# Editing an antibody Fv against a CDGSH zinc finger protein

The target was an iron-binding zinc finger CDGSH type domain-containing protein from Bacillales, possibly represented here by a single domain.

Target sequence: MTSRTKHYTSDEIDVYFHPDRCTHVSECVKRLPSVFNPNNRPWVNPEQGTSDEIAYVIEKCPTGALEYVRKDKGIGEMPPENTIIEPQPDGVYFVTGNLHIKQDEHTIHCTRAALCSCGLSSNKPFCDDSHKENRK

The binder was an antibody Fv, with residues numbered sequentially along each chain.

Starting design: VH: QVQLVQSGAEVKKPGSSVKVSCKASGGTFSNYRIHWVRQAPGQGLEYLGYIYPYDGTANYNEKFKGRVTITADKSTSTAYMELSSLRSEDTAVYYCARELAYEDFGAFDYWGQGTMVTVSS VL: DVVMTQSPLSLPVTLGQPASISCRSSQSLYHWVFGNLLYWFQQRPGQSPRRLIYKVSNRDSGVPDRFSGSGSGTDFTLKISRVEAEDVGVYYCMQESQSSITFGQGTKLEIK

This is the structural model for those sequences.
């Protein structure tokens, strides 16, 4: 199974998007539409916001479908001291921490993830919205 | 003006390895994902994987896991695909193709000329 | 993996007549940001593949307007309104909207 991230860049920040992860990223669109606009191609334009604005907005998107790496001297994303697991009404688990997630023969390092509870994901253990096919 | 030029044809014995090169010109190599696709004689296209020189990430089709290694050399703007433990079924034309990594639909807009790899005893 | 199934696999067409190629995916190709990540490629005899259409229906630069794409979800179609001699070759659909990239088996278009 091959996973491909999308990459959007400016002189000061790299933004990565994981299209095969859960799409609870609509909050980013609402908070910073100058940078995140699904009607644009490319849909992420890091040059249209500051690194601080982009970092803040990405960190508010709980799924880890968006990530960033600063190229300025600003502070990157810091995990909380304790790992936080927040079950969602739709059965997804939002996890925040210093995460080491095993996938096949790889270990993925991240601070935010949405994990599948339904068993239907094509990107296990990550949620990819497959659970929505069973919603009532 | 983007161009992908691949290394020449190769004849290999079963059990050996082959390494095909793909030199990119035009544009900024580090912004390209270089994908590899093969085509056995008279057959369709089969995806192998990619390298993203910007951050060094590579990804592989599960079918070829453990046999394929894809790398890049930014100083020469060249990507490489190495396939090991060759079998007669690996006889194919191997193509490289570009993706502009910062575009939503930038995949496979330019292709190399292809490299014939023949595996025979 | 997402399986892409093309039909027909062989398509003899009279010059100047329309042609239609079907591509079906084993899973929906829809993405809420990108829409349906479905591509069409043309491979003329002895040549490398060439991208014709991206995102279901958008023609690449230099692709004649007699080529059109349509479809959504799992069912997609490439149409050629009037086949010309230069259209001979093999046509492939490709998907990238899941965790993989896969091609259809190809459709060989010939002038009869």
């Amino acid at each position: 199974m091959t996973s491909r991230t999308k990459h959007y860049t400016s002189d000061e920040i790299d933004v990565y998007f994981h299209p095969d992860r859960c799409t609870h990223v609509s909050e980013c669109v609402k908070r910073l539409p100058s940078v995140f606009n699904p009607n644009n191609r490319p849909w992420v334009n890091p040059e249209q916001g500051t690194s601080d604005e982009i970092a803040y907005v990405i960190e508010k998107c709980p799924t880890g479908a968006l990530e960033y790496v600063r190229k300025d001297k600003g502070i990157g994303e810091m995990p909380p001291e304790n790992t936080i697991i927040e079950p969602q009404p739709d059965g997804v688990y939002f996890v925040t921490g210093n995460l080491h997630i095993k996938q096949d023969e790889h270990t993925i390092h991240c601070t935010r993830a949405a994990l599948c509870s339904c068993g239907l994901s094509s990107n296990k253990p990550f949620c990819d919205d497959s659970h929505k096919e069973n919603r009532k | 003006q983007v161009q992908l030029v691949q290394s020449g044809a190769e004849v290999k014995k079963p059990g050996s390895s082959v390494k095909v090169s793909c030199k990119a010109s035009g544009g900024t190599f580090s912004n390209y994902r270089i994908h590899w696709v093969r085509q056995a004689p008279g057959q369709g296209l089969e995806y192998l994987g990619y390298i993203y020189p910007y951050d060094g990430t590579a990804n592989y089709n599960e079918k070829f896991k453990g046999r394929v290694t894809i790398t890049a050399d930014k100083s020469t703007s060249t990507a490489y695909m190495e396939l090991s433990s060759l079998r007669s079924e690996d006889t194919a034309v191997y193509y490289c193709a570009r993706e502009l990594a910062y575009e939503d639909f930038g995949a496979f807009d330019y292709w190399g000329q292809g490299t014939m790899v023949t595996v025979s005893s | 993996d997402v399986v892409m199934t093309q039909s027909p696999l062989s398509l003899p067409v009279t010059l100047g007549q329309p042609a239609s190629i079907s591509c079906r995916s084993s899973q929906s190709l829809y993405h809420w940001v990108f829409g349906n990540l479905l591509y069409w490629f043309q491979q003329r005899p002895g040549q490398s593949p060439r991208r014709l259409i991206y995102k279901v229906s958008n023609r690449d630069s230099g692709v004649p307007d007699r080529f059109s794409g349509s479809g959504s979800g799992t069912d997609f179609t490439l149409k050629i309104s009037r086949v010309e001699a230069e259209d001979v070759g093999v046509y492939y659909c490709m998907q990238e909207s899941q965790s993989s990239i896969t091609f259809g088996q190809g459709t060989k278009l010939e002038i009869k």

The site comprised the target's N-terminal loop around Arg4, strand residues including Lys6, His7, Asp14 and Phe17, and loops bearing Pro19, Arg41 and Trp43. All structures and binding outcomes described here were computed predictions, with no experimental measurements behind them.

## Variant 1: heavy Y102H and light F34N

Introducing heavy Y102H and light F34N was predicted to lower binding relative to the starting design, which remained the current lead. Heavy Tyr102 had only grazed the target, whereas light Phe34 had rested against target Lys6, Phe17, Pro19 and Trp43. A small, polar asparagine probably suited that largely hydrophobic patch poorly, although the variant could not be placed reliably and neither edit was tested alone.

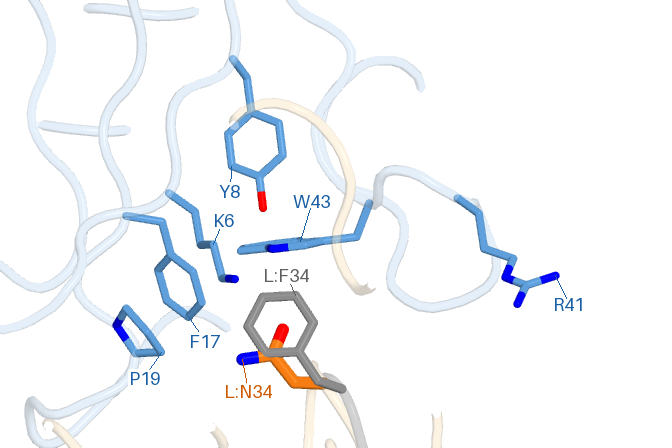
Light F34N is shown near target Lys6, Phe17, Pro19 and Trp43, with the old side chain gray, the new one orange and target residues blue. These views use one predicted model apiece and draw its polar contacts as dashes; only those that persist from model to model count as bonds in the text.

## Variant 2: heavy R33H and Y54W

With heavy R33H and Y54W present, the binder's modelled hold on the target loosened. Heavy Arg33 had lain against the like-charged target Arg4 while hydrogen bonding to the backbone of target Thr5. Heavy Tyr54 had contacted target His7 and hydrogen bonded to target Asp14 and Lys71. No dependable pose emerged, but replacing the phenol with a bulkier indole may have outweighed any relief of charge repulsion.

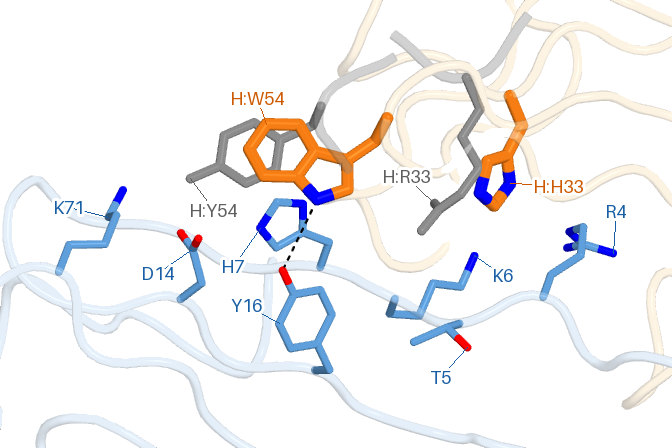
Heavy R33H and Y54W are shown with target Arg4, Thr5, His7, Asp14 and Lys71.

## Variant 3: heavy Y54S and light S99D

Once heavy Y54S and light S99D were introduced, the predicted interaction weakened. Serine was probably too short to reach the partners of heavy Tyr54. Light Ser99 had brushed the target's N-terminus and Asp20, so an aspartate there might also have met a like charge. The pose was uncertain, and either edit could have been responsible.

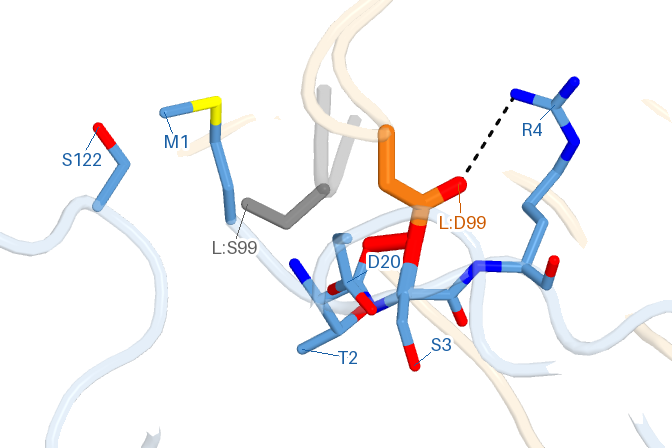
Light S99D is shown with target Met1, Thr2, Ser3, Asp20 and Ser122.

## Variant 4: heavy Y52I

Introducing heavy Y52I lowered predicted binding. This CDR-H2 tyrosine had both packed against target His7 and hydrogen bonded to it. Isoleucine offered neither a flat ring nor a polar group, a plausible reason for the decline, though its own contacts could not be assigned.

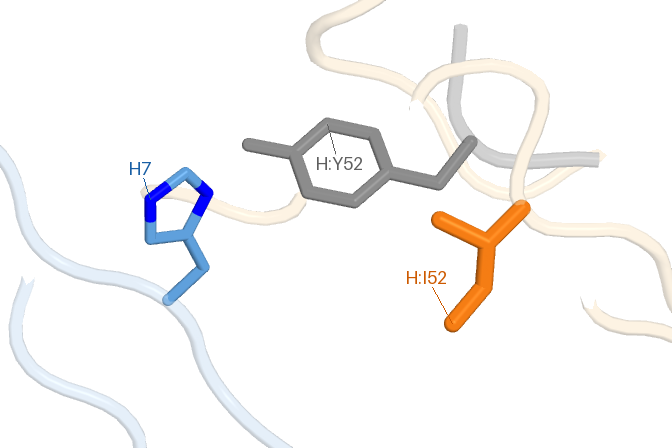
Heavy Y52I is shown beside target His7.

## Variant 5: heavy Y54D

With heavy Y54D present, the computed hold loosened, and the binder had no well-defined placement. This single edit showed that heavy position 54 mattered in its own right. Aspartate might have repelled target Asp14, but the tryptophan and serine variants were consistent with a broader need for tyrosine's combination of a ring and a far-reaching hydroxyl.

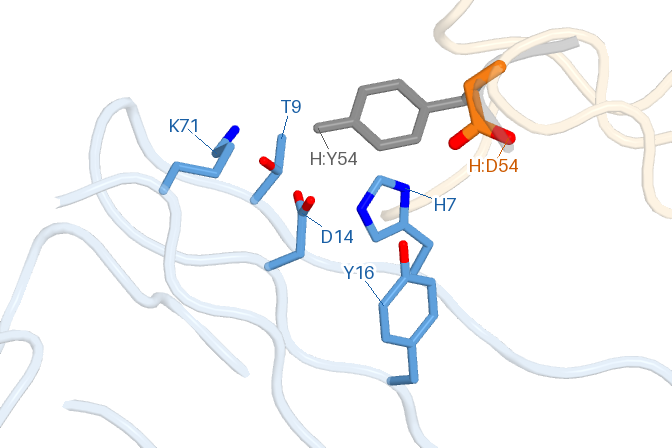
Heavy Y54D is shown with target His7, Thr9, Asp14 and Lys71.

## Variant 6: heavy D104F and light S99R

Once heavy D104F and light S99R were introduced, the modelled interaction weakened. Heavy Asp104, in CDR-H3, had formed a salt bridge with target Arg41 and a hydrogen bond with target Tyr8, neither of which a phenylalanine side chain could supply. Light Arg99 added bulk and positive charge at the rim. Without a trustworthy pose or separate tests, their effects remained entangled.

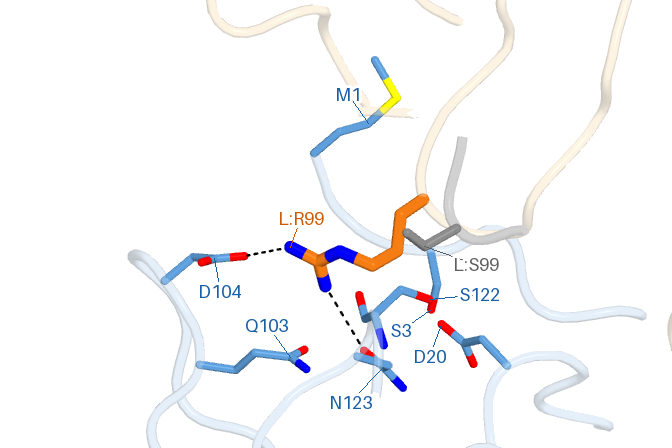
Light S99R is shown with target Met1, Ser3, Asp20 and Ser122.

## Variant 7: heavy R33S and light S100G

Introducing heavy R33S and light S100G was predicted to lower binding. Serine removed the positive charge beside target Arg4, but presumably also gave up arginine's packing and hydrogen bond. Light Ser100 had made no consistent contact, although glycine could have made CDR-L3 more flexible. The complex was too uncertain to distinguish these explanations.

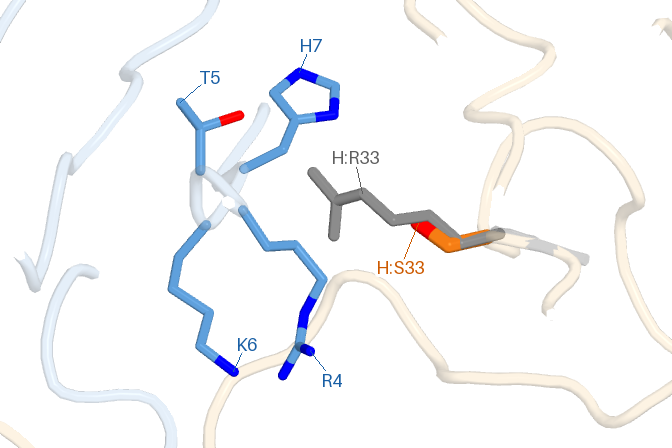
Heavy R33S is shown with target Arg4, Thr5, Lys6 and His7.

## Variant 8: light F34D and E96Y

With light F34D and E96Y present, the predicted hold loosened, leaving the starting design as the current lead. Light Glu96, in CDR-L3, had formed salt bridges with target Arg4 and Lys6. The edits thus removed an acid from a basic patch and put another where light Phe34 had met hydrophobic rings. Both seemed poor chemical matches, although no reliable geometry was obtained.

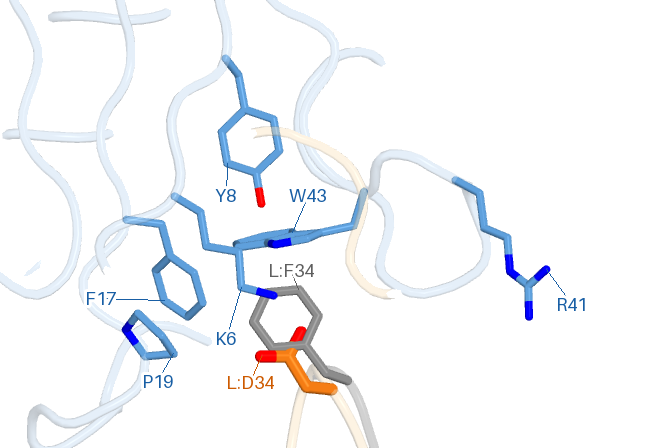
Light F34D is shown with target Lys6, Phe17, Pro19 and Trp43.

## Variant 9: heavy R33E and Y102E

Once heavy R33E and Y102E were introduced, the predicted interaction strengthened, and this variant became the current lead. In CDR-H1, heavy Glu33 formed a salt bridge with target Arg4, replacing a close approach of like charges. Heavy Glu102, in CDR-H3, merely skimmed target Pro42.

Elsewhere, heavy Asn59 gained packing against target Met1, heavy Phe105 met target Arg4, and the backbone of heavy Ala101 hydrogen bonded to target Lys6. Packing was lost between heavy Tyr54 and target Asp14, and between light Phe34 and target Lys6. Charge reversal offered a natural explanation, since neither histidine nor serine had supplied an opposite charge, but its contribution was not separated from that of Y102E.

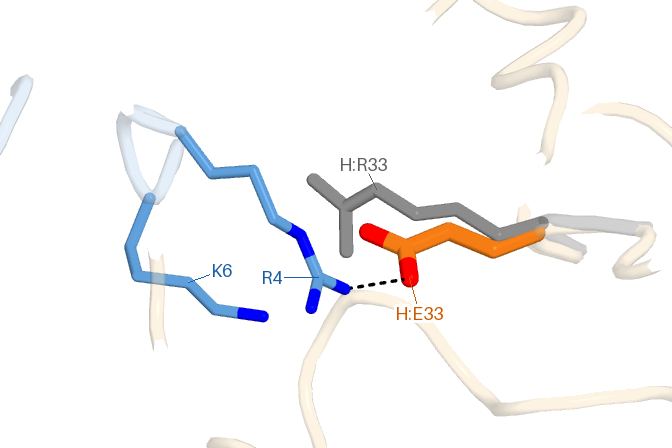
Heavy R33E is shown with target Arg4 and Lys6.

## Variant 10: heavy E99M

Introducing heavy E99M lowered predicted binding relative to the current lead, and the edit was dropped. At this CDR-H3 position, methionine lay against target Arg4 but could not reproduce glutamate's salt bridge. Heavy Tyr54 and light Phe34 recovered their lost packing, while heavy Asn59 lost contact with target Met1 and Thr2. The result suggested that nonpolar contact with Arg4 was an inadequate substitute for charge pairing here.

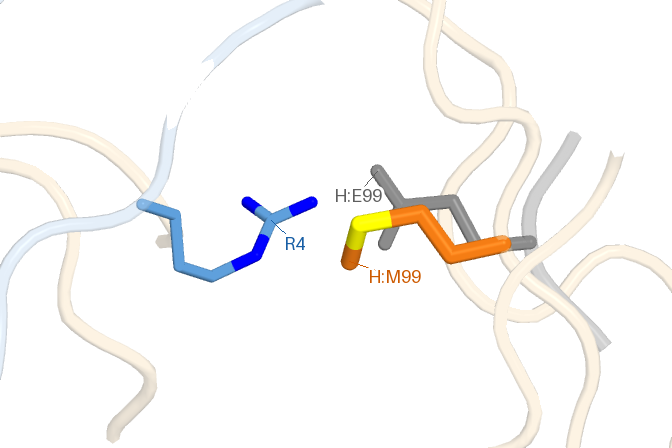
Heavy E99M is shown beside target Arg4.

## Variant 11: heavy F105K and light H31I

With heavy F105K and light H31I present, the modelled hold loosened sharply, and neither edit was kept. Heavy Phe105 had nestled against target Arg4, Lys6 and Pro19, so lysine would have brought positive charge into an already basic patch. Light His31 had contacted target Phe17 and Pro19 and hydrogen bonded to the latter's backbone, which an isoleucine side chain could not do. Either change might have contributed, as the new contacts could not be resolved.

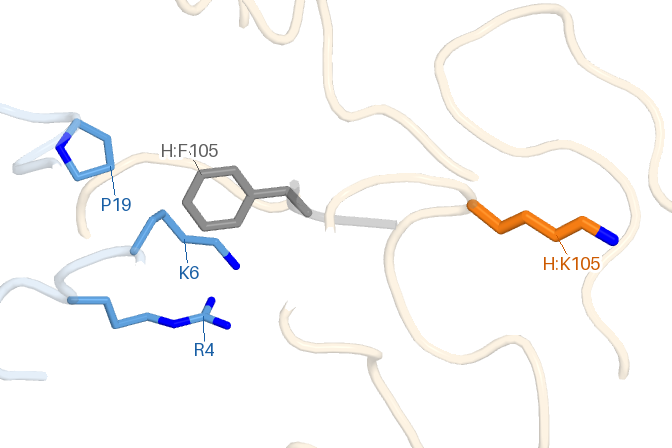
Heavy F105K is shown with target Arg4, Lys6 and Pro19.

## Variant 12: light S97L

Once light S97L was introduced, the computed interaction strengthened, and the variant became the current lead. This CDR-L3 residue switched its backbone hydrogen bond from target Arg4 to Ser3, and light Ser99 gained a backbone-to-backbone bond with target Thr2. Heavy Glu33 and Glu99 both gained salt bridges with target Lys6, while heavy Asn59 lost its contacts with target Met1 and Thr2. Because the leucine bonded through its backbone, the benefit was probably indirect, perhaps arising from a shift in the loop.

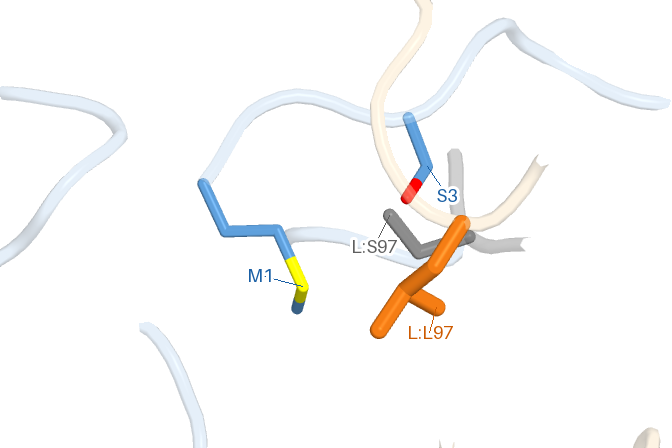
Light S97L is shown with target Met1 and Ser3.

## Variant 13: light V33L and I101L

Introducing light V33L and I101L raised predicted binding, and both edits joined the current lead. In CDR-L1, light Leu33 preserved valine's packing against target Phe17 and Trp43 and its backbone hydrogen bond to target Arg41, while also reaching target Pro38. Light residue 101 stayed at the fringe of target Arg4. Light Gln98 gained a hydrogen bond to the backbone of target Thr2, and light His31 lost its packing against target Phe17. The longer Leu33 plausibly covered the hydrophobic patch better, though the paired edits prevented firm attribution.

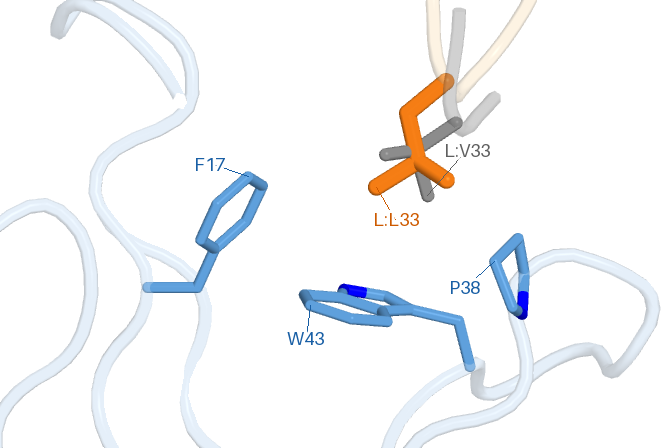
Light V33L is shown with target Phe17, Pro38 and Trp43.

## Variant 14: heavy Y50H and Y52R

With heavy Y50H and Y52R present, the predicted hold stayed about the same, so the current lead was retained. Heavy His50 lay against target Arg4, as tyrosine had. Heavy Arg52 still packed against target His7, but hydrogen bonded to the backbone of target Thr5 instead. Light Ser99 gained packing against target Arg4, while light Glu96 lost it. Unlike isoleucine, arginine at position 52 could both pack and hydrogen bond, which may explain why it was tolerated in this pair.

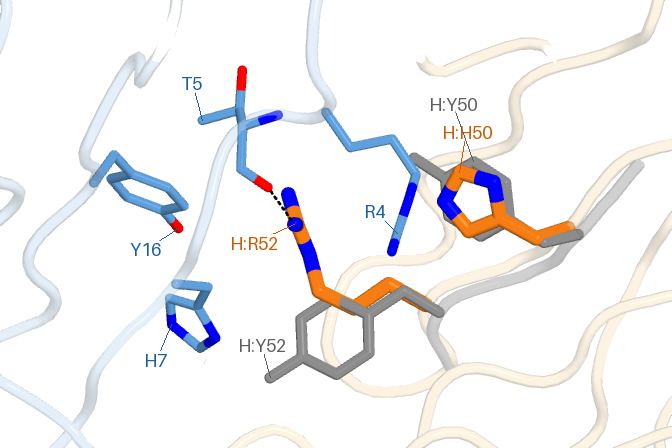
Heavy Y50H and Y52R are shown with target Arg4, Thr5, His7 and Tyr16.

## The design with heavy R33E and Y102E and light V33L, S97L and I101L

Variant 13 was the best overall. It was predicted to bind far better than the starting design, and its interface was modelled with confidence.

Final design: VH: QVQLVQSGAEVKKPGSSVKVSCKASGGTFSNYEIHWVRQAPGQGLEYLGYIYPYDGTANYNEKFKGRVTITADKSTSTAYMELSSLRSEDTAVYYCARELAEEDFGAFDYWGQGTMVTVSS VL: DVVMTQSPLSLPVTLGQPASISCRSSQSLYHWLFGNLLYWFQQRPGQSPRRLIYKVSNRDSGVPDRFSGSGSGTDFTLKISRVEAEDVGVYYCMQELQSSLTFGQGTKLEIK

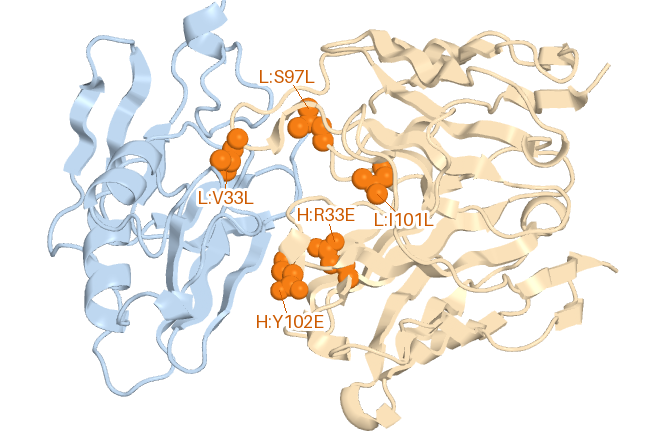
The whole complex is shown with the target pale blue, the binder pale orange and the side chains that differ from the start as orange spheres.

## What the predictions favored

Around target Arg4 and Lys6, the predictions favored acidic side chains. Heavy Glu33 paired with both residues in the final model, heavy Glu99 and light Glu96 paired with Arg4, and heavy Phe105 supplied aromatic packing alongside. Light residues 97 to 99 secured the neighboring N-terminus, largely through hydrogen bonds involving the backbone.

The target patch of Phe17, Pro19, Pro38 and Trp43 was best matched by hydrophobic side chains, namely light Leu33 and Phe34, with light His31 adding a hydrogen bond. Near target His7 and Asp14, the preferred residues could both pack and hydrogen bond: tyrosine at heavy 54, and tyrosine or possibly arginine at heavy 52. Heavy Asp104 provided a polar partner for target Tyr8 and the backbone of Trp43.

Single edits argued against methionine at heavy 99, isoleucine at heavy 52 and aspartate at heavy 54. Paired edits suggested, less firmly, avoiding positive charge beside target Arg4 and Lys6, small polar residues at light 34, and loss of the acids at heavy 104 and light 96.